Fitting a nanobody to a damselfish interleukin

A lysine projects from a helix rich in glutamates on the target, an interleukin from the damselfish family, Pomacentridae. The starting nanobody meets it with both acidic and aromatic side chains.

Target: MEHFIRIAFWIFTLSGSLQAKSLSVMSDFRISLMRDYVECPNSTFYTPENVLDKCITTAVDCVMKELHGTANEECTDREGYINQALDAIDKIRKGGKMDKDHGLTDTDCACEKWRQTSFSEFLNKTNDLLEKINSN

Starting nanobody: QVKLEESGGGLVQAGGSLRLSCAASGSIDRIIEMGWFRQAPGKEREFVADIFSKTGYTYYADSVKGRFTIYRDNYKNTVYLQMNSLKPEDTAVYYCNARLKGEVNHYWGQGTQVTVSS

In silico complex, binder last:
Amino acid sequence: MEHFIRIAFWIFTLSGSLQAKSLSVMSDFRISLMRDYVECPNSTFYTPENVLDKCITTAVDCVMKELHGTANEECTDREGYINQALDAIDKIRKGGKMDKDHGLTDTDCACEKWRQTSFSEFLNKTNDLLEKINSN
Amino acid sequence: QVKLEESGGGLVQAGGSLRLSCAASGSIDRIIEMGWFRQAPGKEREFVADIFSKTGYTYYADSVKGRFTIYRDNYKNTVYLQMNSLKPEDTAVYYCNARLKGEVNHYWGQGTQVTVSS
């Protein structure tokens, strides 16, 4: 009886931990695919960096907007890695770890207020933002 | 080197509708997105909606989702904002906006006033 309860507890704990690691690994992997295979030679991207907690939701929305729009308009992406990354980021966004009240109404966090960078730097800072969200 | 001309603003009662138009001219082949911002008295300019040229992807501020629709004319570089179920809080000057490939600064129209009476 006691051993079965302990085994069941460990199974449930491991299952939860594996699911969390899967989401983090999936997003890291999708960003690395874009870094390696998506070409954006002359494009600039609004790049959230050093994002305050109140701005996290707006910053993620800004990243998704830049991937949906600027990256899809100006980059070469033969394998569809941009859209795969968007799906992964959207799952993180929907995981309920962000405050939706501060999104599009907080002008201090507006996407247009971030500096514009290369695609490579945009991806690096996006990874930093997603790591911040996942470590909360 | 893009000019934006807004039209369609006016006075409307709460619950009513308006359609704004923005016609782009000049180097229109370089436009990657067009959209709308608004500025109420005493407030900063805020995002409303935009649309991307190649993909047609649209994006909306939460405050207007389900009420406003942005779309474009396939034959003209004209973008429309259909505004339904208007509220007094929607009262503002609405600005058309364009982002061009490789340019940091956006192009802006002159603005068109929308006034929603209670």

Every structure and outcome here is a computed prediction, untested by experiment. Numbering is sequential along each chain and follows no antibody scheme. Each step makes substitutions in the template, meaning the best nanobody so far.

1. Q: K101 in the binder's CDR3 rests against target E74. Which way does predicted affinity move with K101->R? A: Upward, and the template adopts it. Arginine keeps the packing and adds a salt bridge to E74, probably because its broad charged tip reaches the carboxylate more easily.

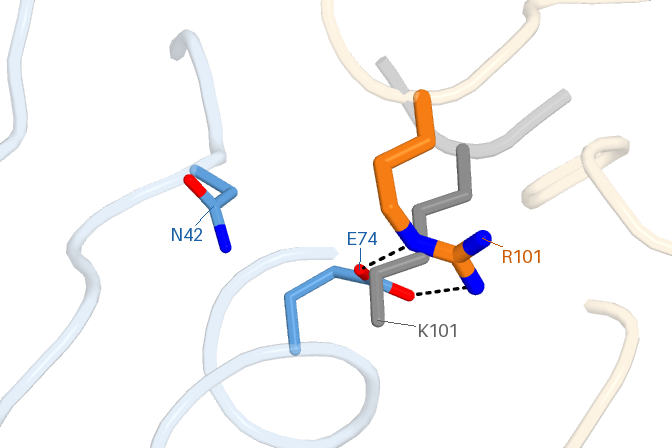
K101->R near target N42 and E74, with the old side chain gray, the new one orange and target residues blue. Dashes in these pictures mark polar contacts in a single prediction; the text follows the consensus of the predictions, so the two can differ.

2. Q: Y57 in CDR2 lies against target K65 and H68. Is the Y57->H variant predicted to bind less or more avidly than the template? A: Less avidly, so Y57 stays. Histidine still meets H68 but loses K65, suggesting that its smaller ring cannot span both.

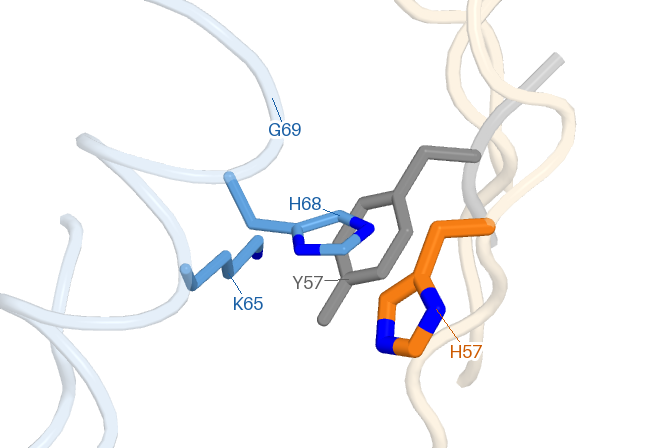
Y57->H beside target K65, H68 and G69.

3. Q: Might Y57->E, replacing that same ring over target K65 and H68, be expected to help or hurt? A: Much poorer binding is expected, and Y57 stays. No reliable binding arrangement emerges. An acid could in principle pair with K65, but aromatic surface seems to matter more here.

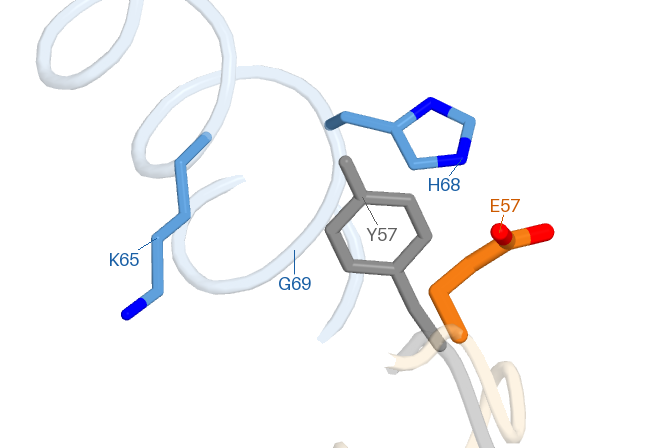
Y57->E with target K65, H68 and G69.

4. Q: In CDR2, K54 and T55 make backbone hydrogen bonds to target E73, T55 also touches N72, and Y57 covers K65 and H68. Where does predicted affinity go with K54->E/T55->S/Y57->P? A: Downward, leaving the template unchanged. E54 only grazes E73, S55 has no lasting contact, and P57 keeps just H68, to which binder Y59 gains a hydrogen bond. A looser grip on E73 and the missing aromatic ring may both contribute.

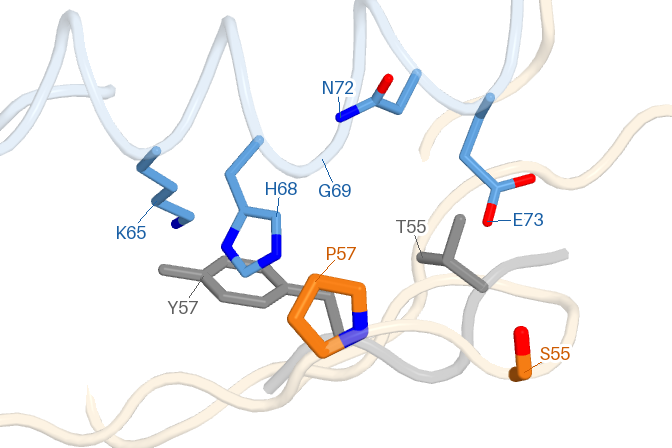
Y57->P and T55->S near target K65, H68, N72 and E73.

5. Q: R99 in CDR3 forms a salt bridge with target E66, leans on Y46, and hydrogen-bonds to T70, Q116 and the T44 backbone. Should the R99->L variant bind less or more avidly? A: Far less avidly in the prediction, so R99 remains. The binder's placement becomes uncertain, plausibly because leucine can supply none of those polar links.

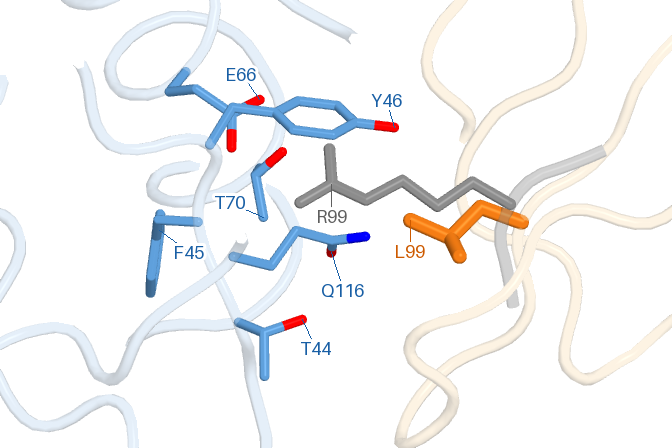
R99->L laid onto the template's pose, among target T44, Y46, E66, T70 and Q116.

6. Q: F52 in CDR2 sits against target K65, G69, T70 and E73. Might the F52->L variant bind better or more poorly? A: Far poorer binding is expected, and the template stands. The variant finds no convincing fit. Glycine leaves a flat patch on the target helix, which a ring probably covers better than a branched chain.

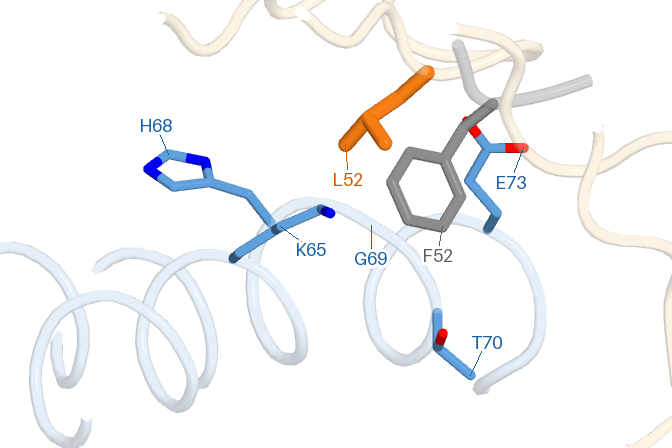
F52->L facing target K65, G69, T70 and E73.

7. Q: I32 in CDR1 touches target E74. In which direction does I32->L move predicted affinity? A: Upward, and L32 joins the template. Leucine reaches T70 and E73 as well as E74. The two side chains are equal in size, so the gain likely comes from moving the branch point outward.

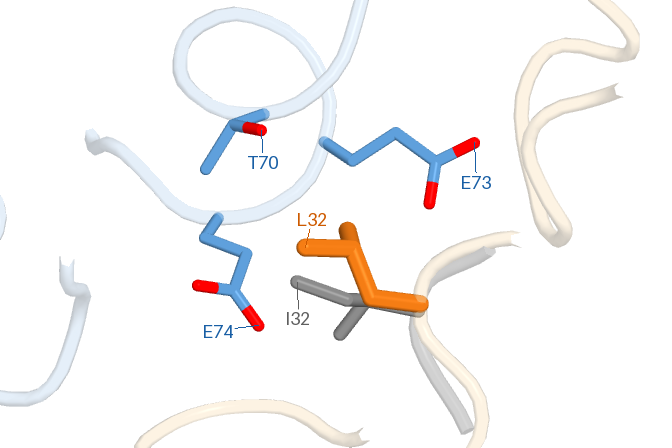
I32->L beside target T70, E73 and E74.

8. Q: Binder F52 still covers target K65, G69, T70 and E73. Is the F52->Y variant modelled to bind less or more avidly? A: About equally, so the template keeps F52. Tyrosine retains most of the packing and hydrogen-bonds to K65 and T70. Those bonds may merely repay the cost of taking its hydroxyl out of water.

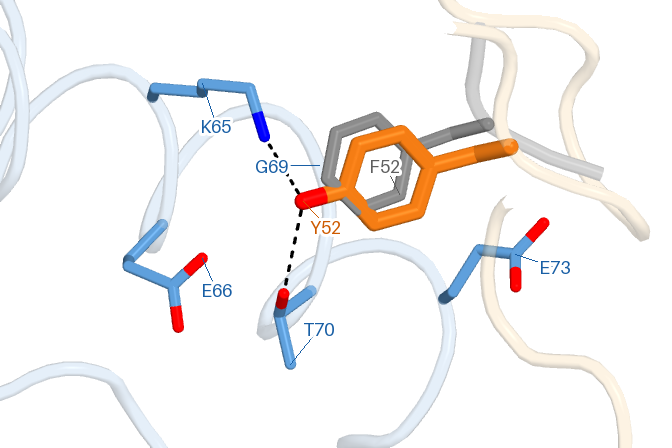
F52->Y with target K65, G69, T70 and E73.

9. Q: Binder L32 contacts target T70, E73 and E74, S53 bonds through its backbone to E73, and R101 pairs with E74. Might L32->I/S53->N/R101->K strengthen or weaken binding? A: Much weaker binding is expected, and none is kept. N53 preserves the backbone bond, but I32 loses E73, K101 lacks the salt bridge, and binder E33 loses its bridge to target K65. Undoing two earlier gains probably explains much of the drop.

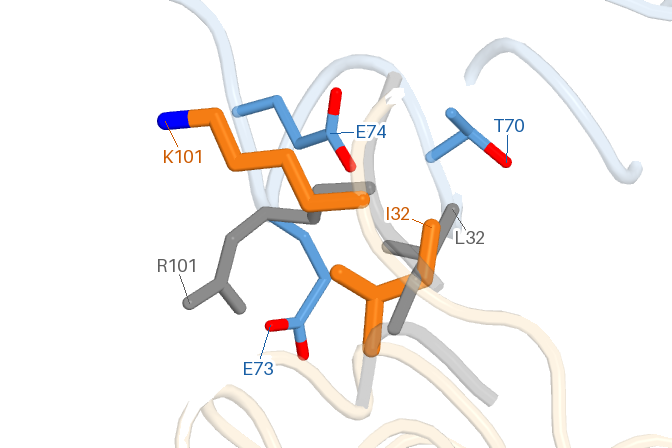
L32->I and R101->K near target T70, E73 and E74.

10. Q: Binder R99 ties together target T44, Y46, E66 and T70. Which way does predicted affinity move with R99->N? A: Sharply downward, so R99 stays. No dependable complex is modelled. Asparagine is polar, but presumably lacks the reach and charge this spot calls for.

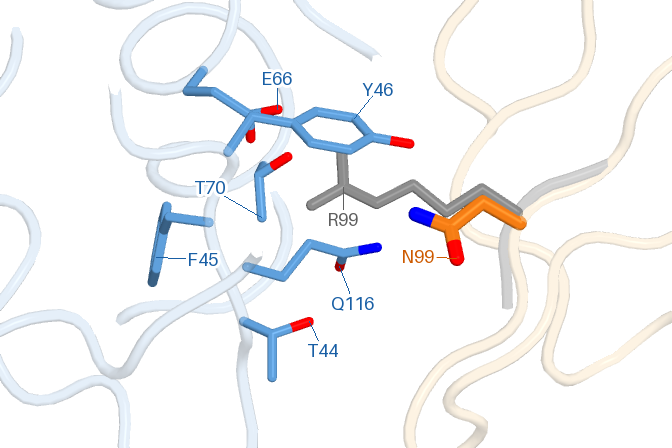
R99->N laid onto the template's pose, among target T44, Y46, E66 and T70.

11. Q: Binder S53 bonds to target E73, while in CDR3 G102 brushes target N42 and T44 and H106 hydrogen-bonds to Y46. Is the S53->N/G102->Q/H106->L variant predicted to bind less or more avidly? A: About equally, and the template is unchanged. Both hydrogen bonds go, but Q102 settles against target N42, L106 against E112, and Y59 against D61. The gains and losses may cancel.

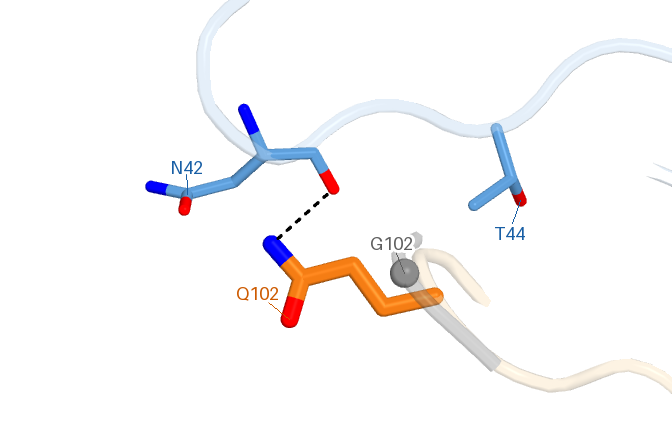
G102->Q beside target N42 and T44.

12. Q: Binder K54 holds target E73, Y57 covers K65 and H68, and R101 pairs with E74. Might the K54->R/Y57->R/R101->E variant bind more poorly or better? A: Far poorer binding is expected, and it is dropped. With no trustworthy arrangement, contacts cannot explain the loss. Repulsion is plausible between E101 and target E74, and between R57 and target K65.

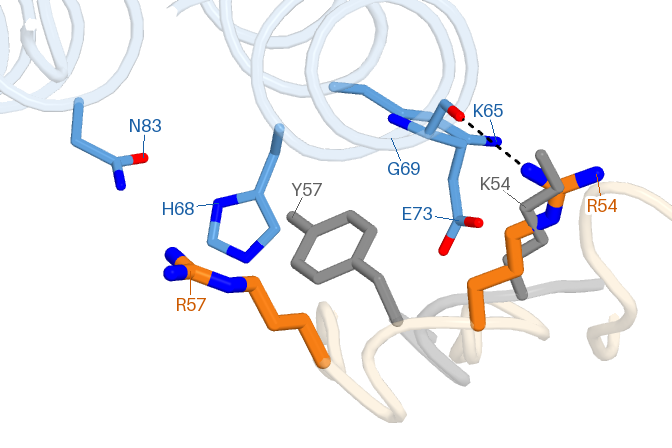
Y57->R and K54->R near target K65, H68 and E73.

13. Q: Binder L32 meets target T70, E73 and E74, F52 covers the patch around G69, and Y59 in CDR2 leans on K65. Where does predicted affinity go with L32->M/F52->R/Y59->F? A: Steeply downward, so the template stands. The binder cannot be placed with confidence. Trading a ring for a positive charge near target K65 is a likely cause, though this step does not isolate it.

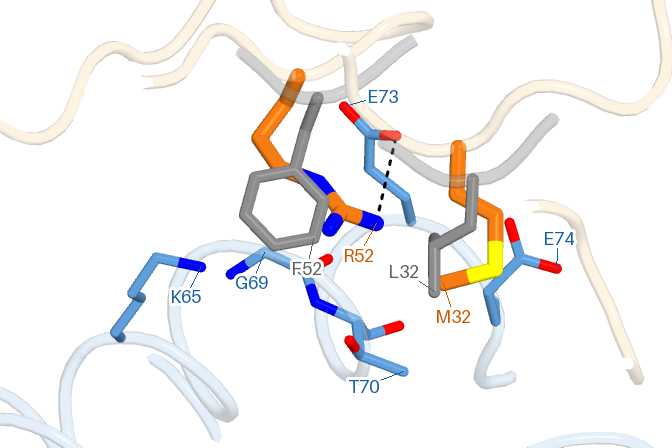
F52->R and L32->M with target K65, G69, T70, E73 and E74.

14. Q: E33 in CDR1 pairs with target K65 but lies near the like-charged E66, while binder F52 covers the G69 patch and Y57 touches K65 and H68. Is the E33->S/F52->Y/Y57->W variant predicted to bind less or more avidly? A: More avidly, and all three enter the template. W57 spreads over K65, H68 and G69 and hydrogen-bonds to H68. Y52 hydrogen-bonds to K65, which framework F47 now also touches, and S33 makes no stable contact. Since F52->Y alone changes little, the larger ring or relief of repulsion from E66 may be responsible, but their shares are unknown.

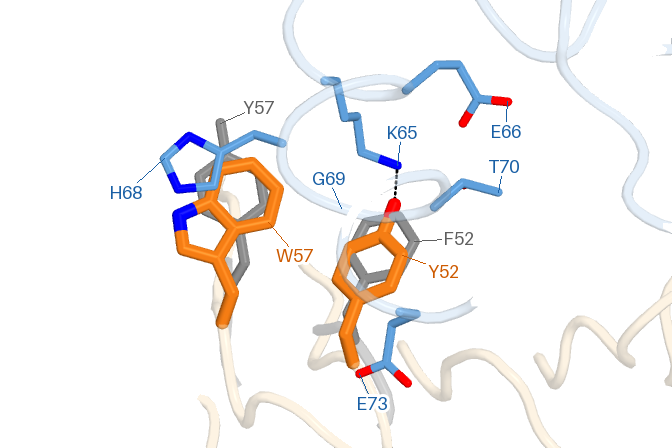
F52->Y and Y57->W along target K65, E66, H68, G69 and E73.

15. Q: Binder L32 touches target T70, E73 and E74, K54 holds E73, and R99 links T44, Y46, E66 and T70. Might L32->H/K54->Y/R99->I improve or impair binding? A: Much poorer binding is expected, and none is carried forward. No clear binding geometry emerges. Losing R99 could suffice, as in steps 5 and 10, though the other substitutions may contribute.

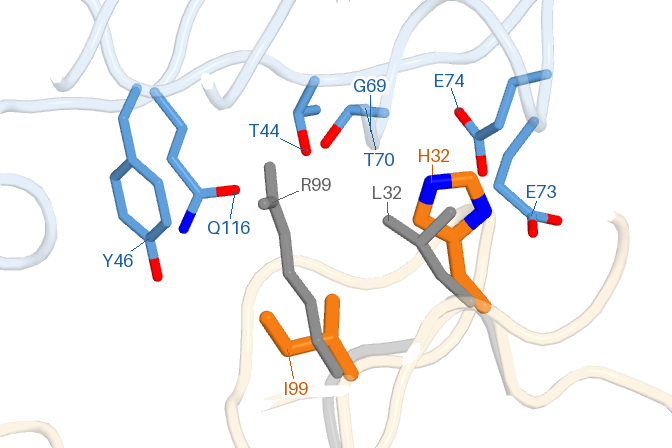
R99->I and L32->H laid onto the template's pose, near target T44, Y46, T70, E73 and E74.

16. Q: Binder Y59 rests on target K65. Which way does predicted affinity move with Y59->L? A: Downward, so Y59 stays. Leucine still touches K65, but that lysine loses its contact with binder F47 and its hydrogen bond to Y52. The Y59 ring may hold it in place for these partners.

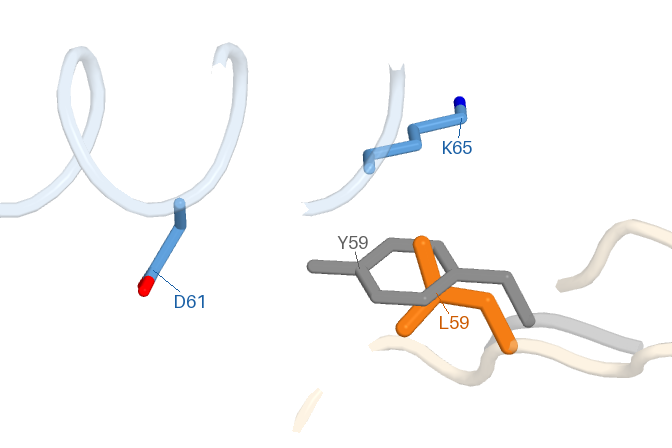
Y59->L beside target D61 and K65.

The best design is the template from step 14, carrying I32->L/E33->S/F52->Y/Y57->W/K101->R. It is predicted to bind far better than the start, through a confidently modelled interface.

Final nanobody: QVKLEESGGGLVQAGGSLRLSCAASGSIDRILSMGWFRQAPGKEREFVADIYSKTGWTYYADSVKGRFTIYRDNYKNTVYLQMNSLKPEDTAVYYCNARLRGEVNHYWGQGTQVTVSS

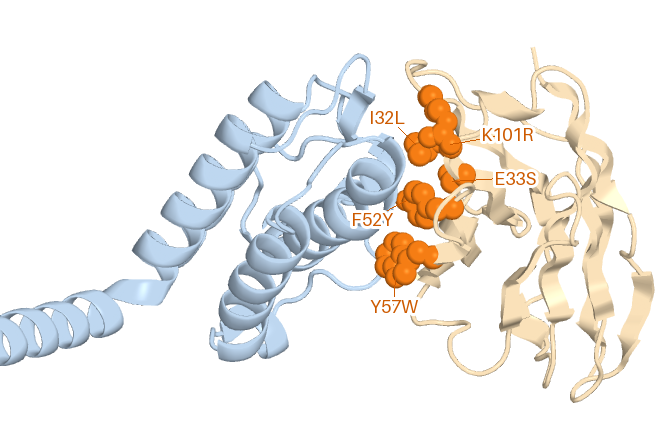
The final complex, with the target pale blue, the binder pale orange and side chains that differ from the start as orange spheres.

The predictions favor a binder that covers target K65, H68 and G69 with aromatic rings: phenylalanine or tyrosine at 52, a large ring such as tryptophan at 57, and tyrosine at 59, with binder D50 balancing the lysine's charge. They favor arginine at 99 for target E66 and its neighbors, arginine at 101 for E73 and E74, and leucine at 32 for packing beside them. The best design also keeps the backbone of binder residues 53 to 55 bonded to target E73, and framework F37 and E44 against target E112 and K113.

They disfavor replacing R99, putting smaller or nonaromatic side chains at 52, 57 or 59, and, on less direct evidence, bringing like charges together. Extra hydrogen bonds alone do not guarantee a predicted gain.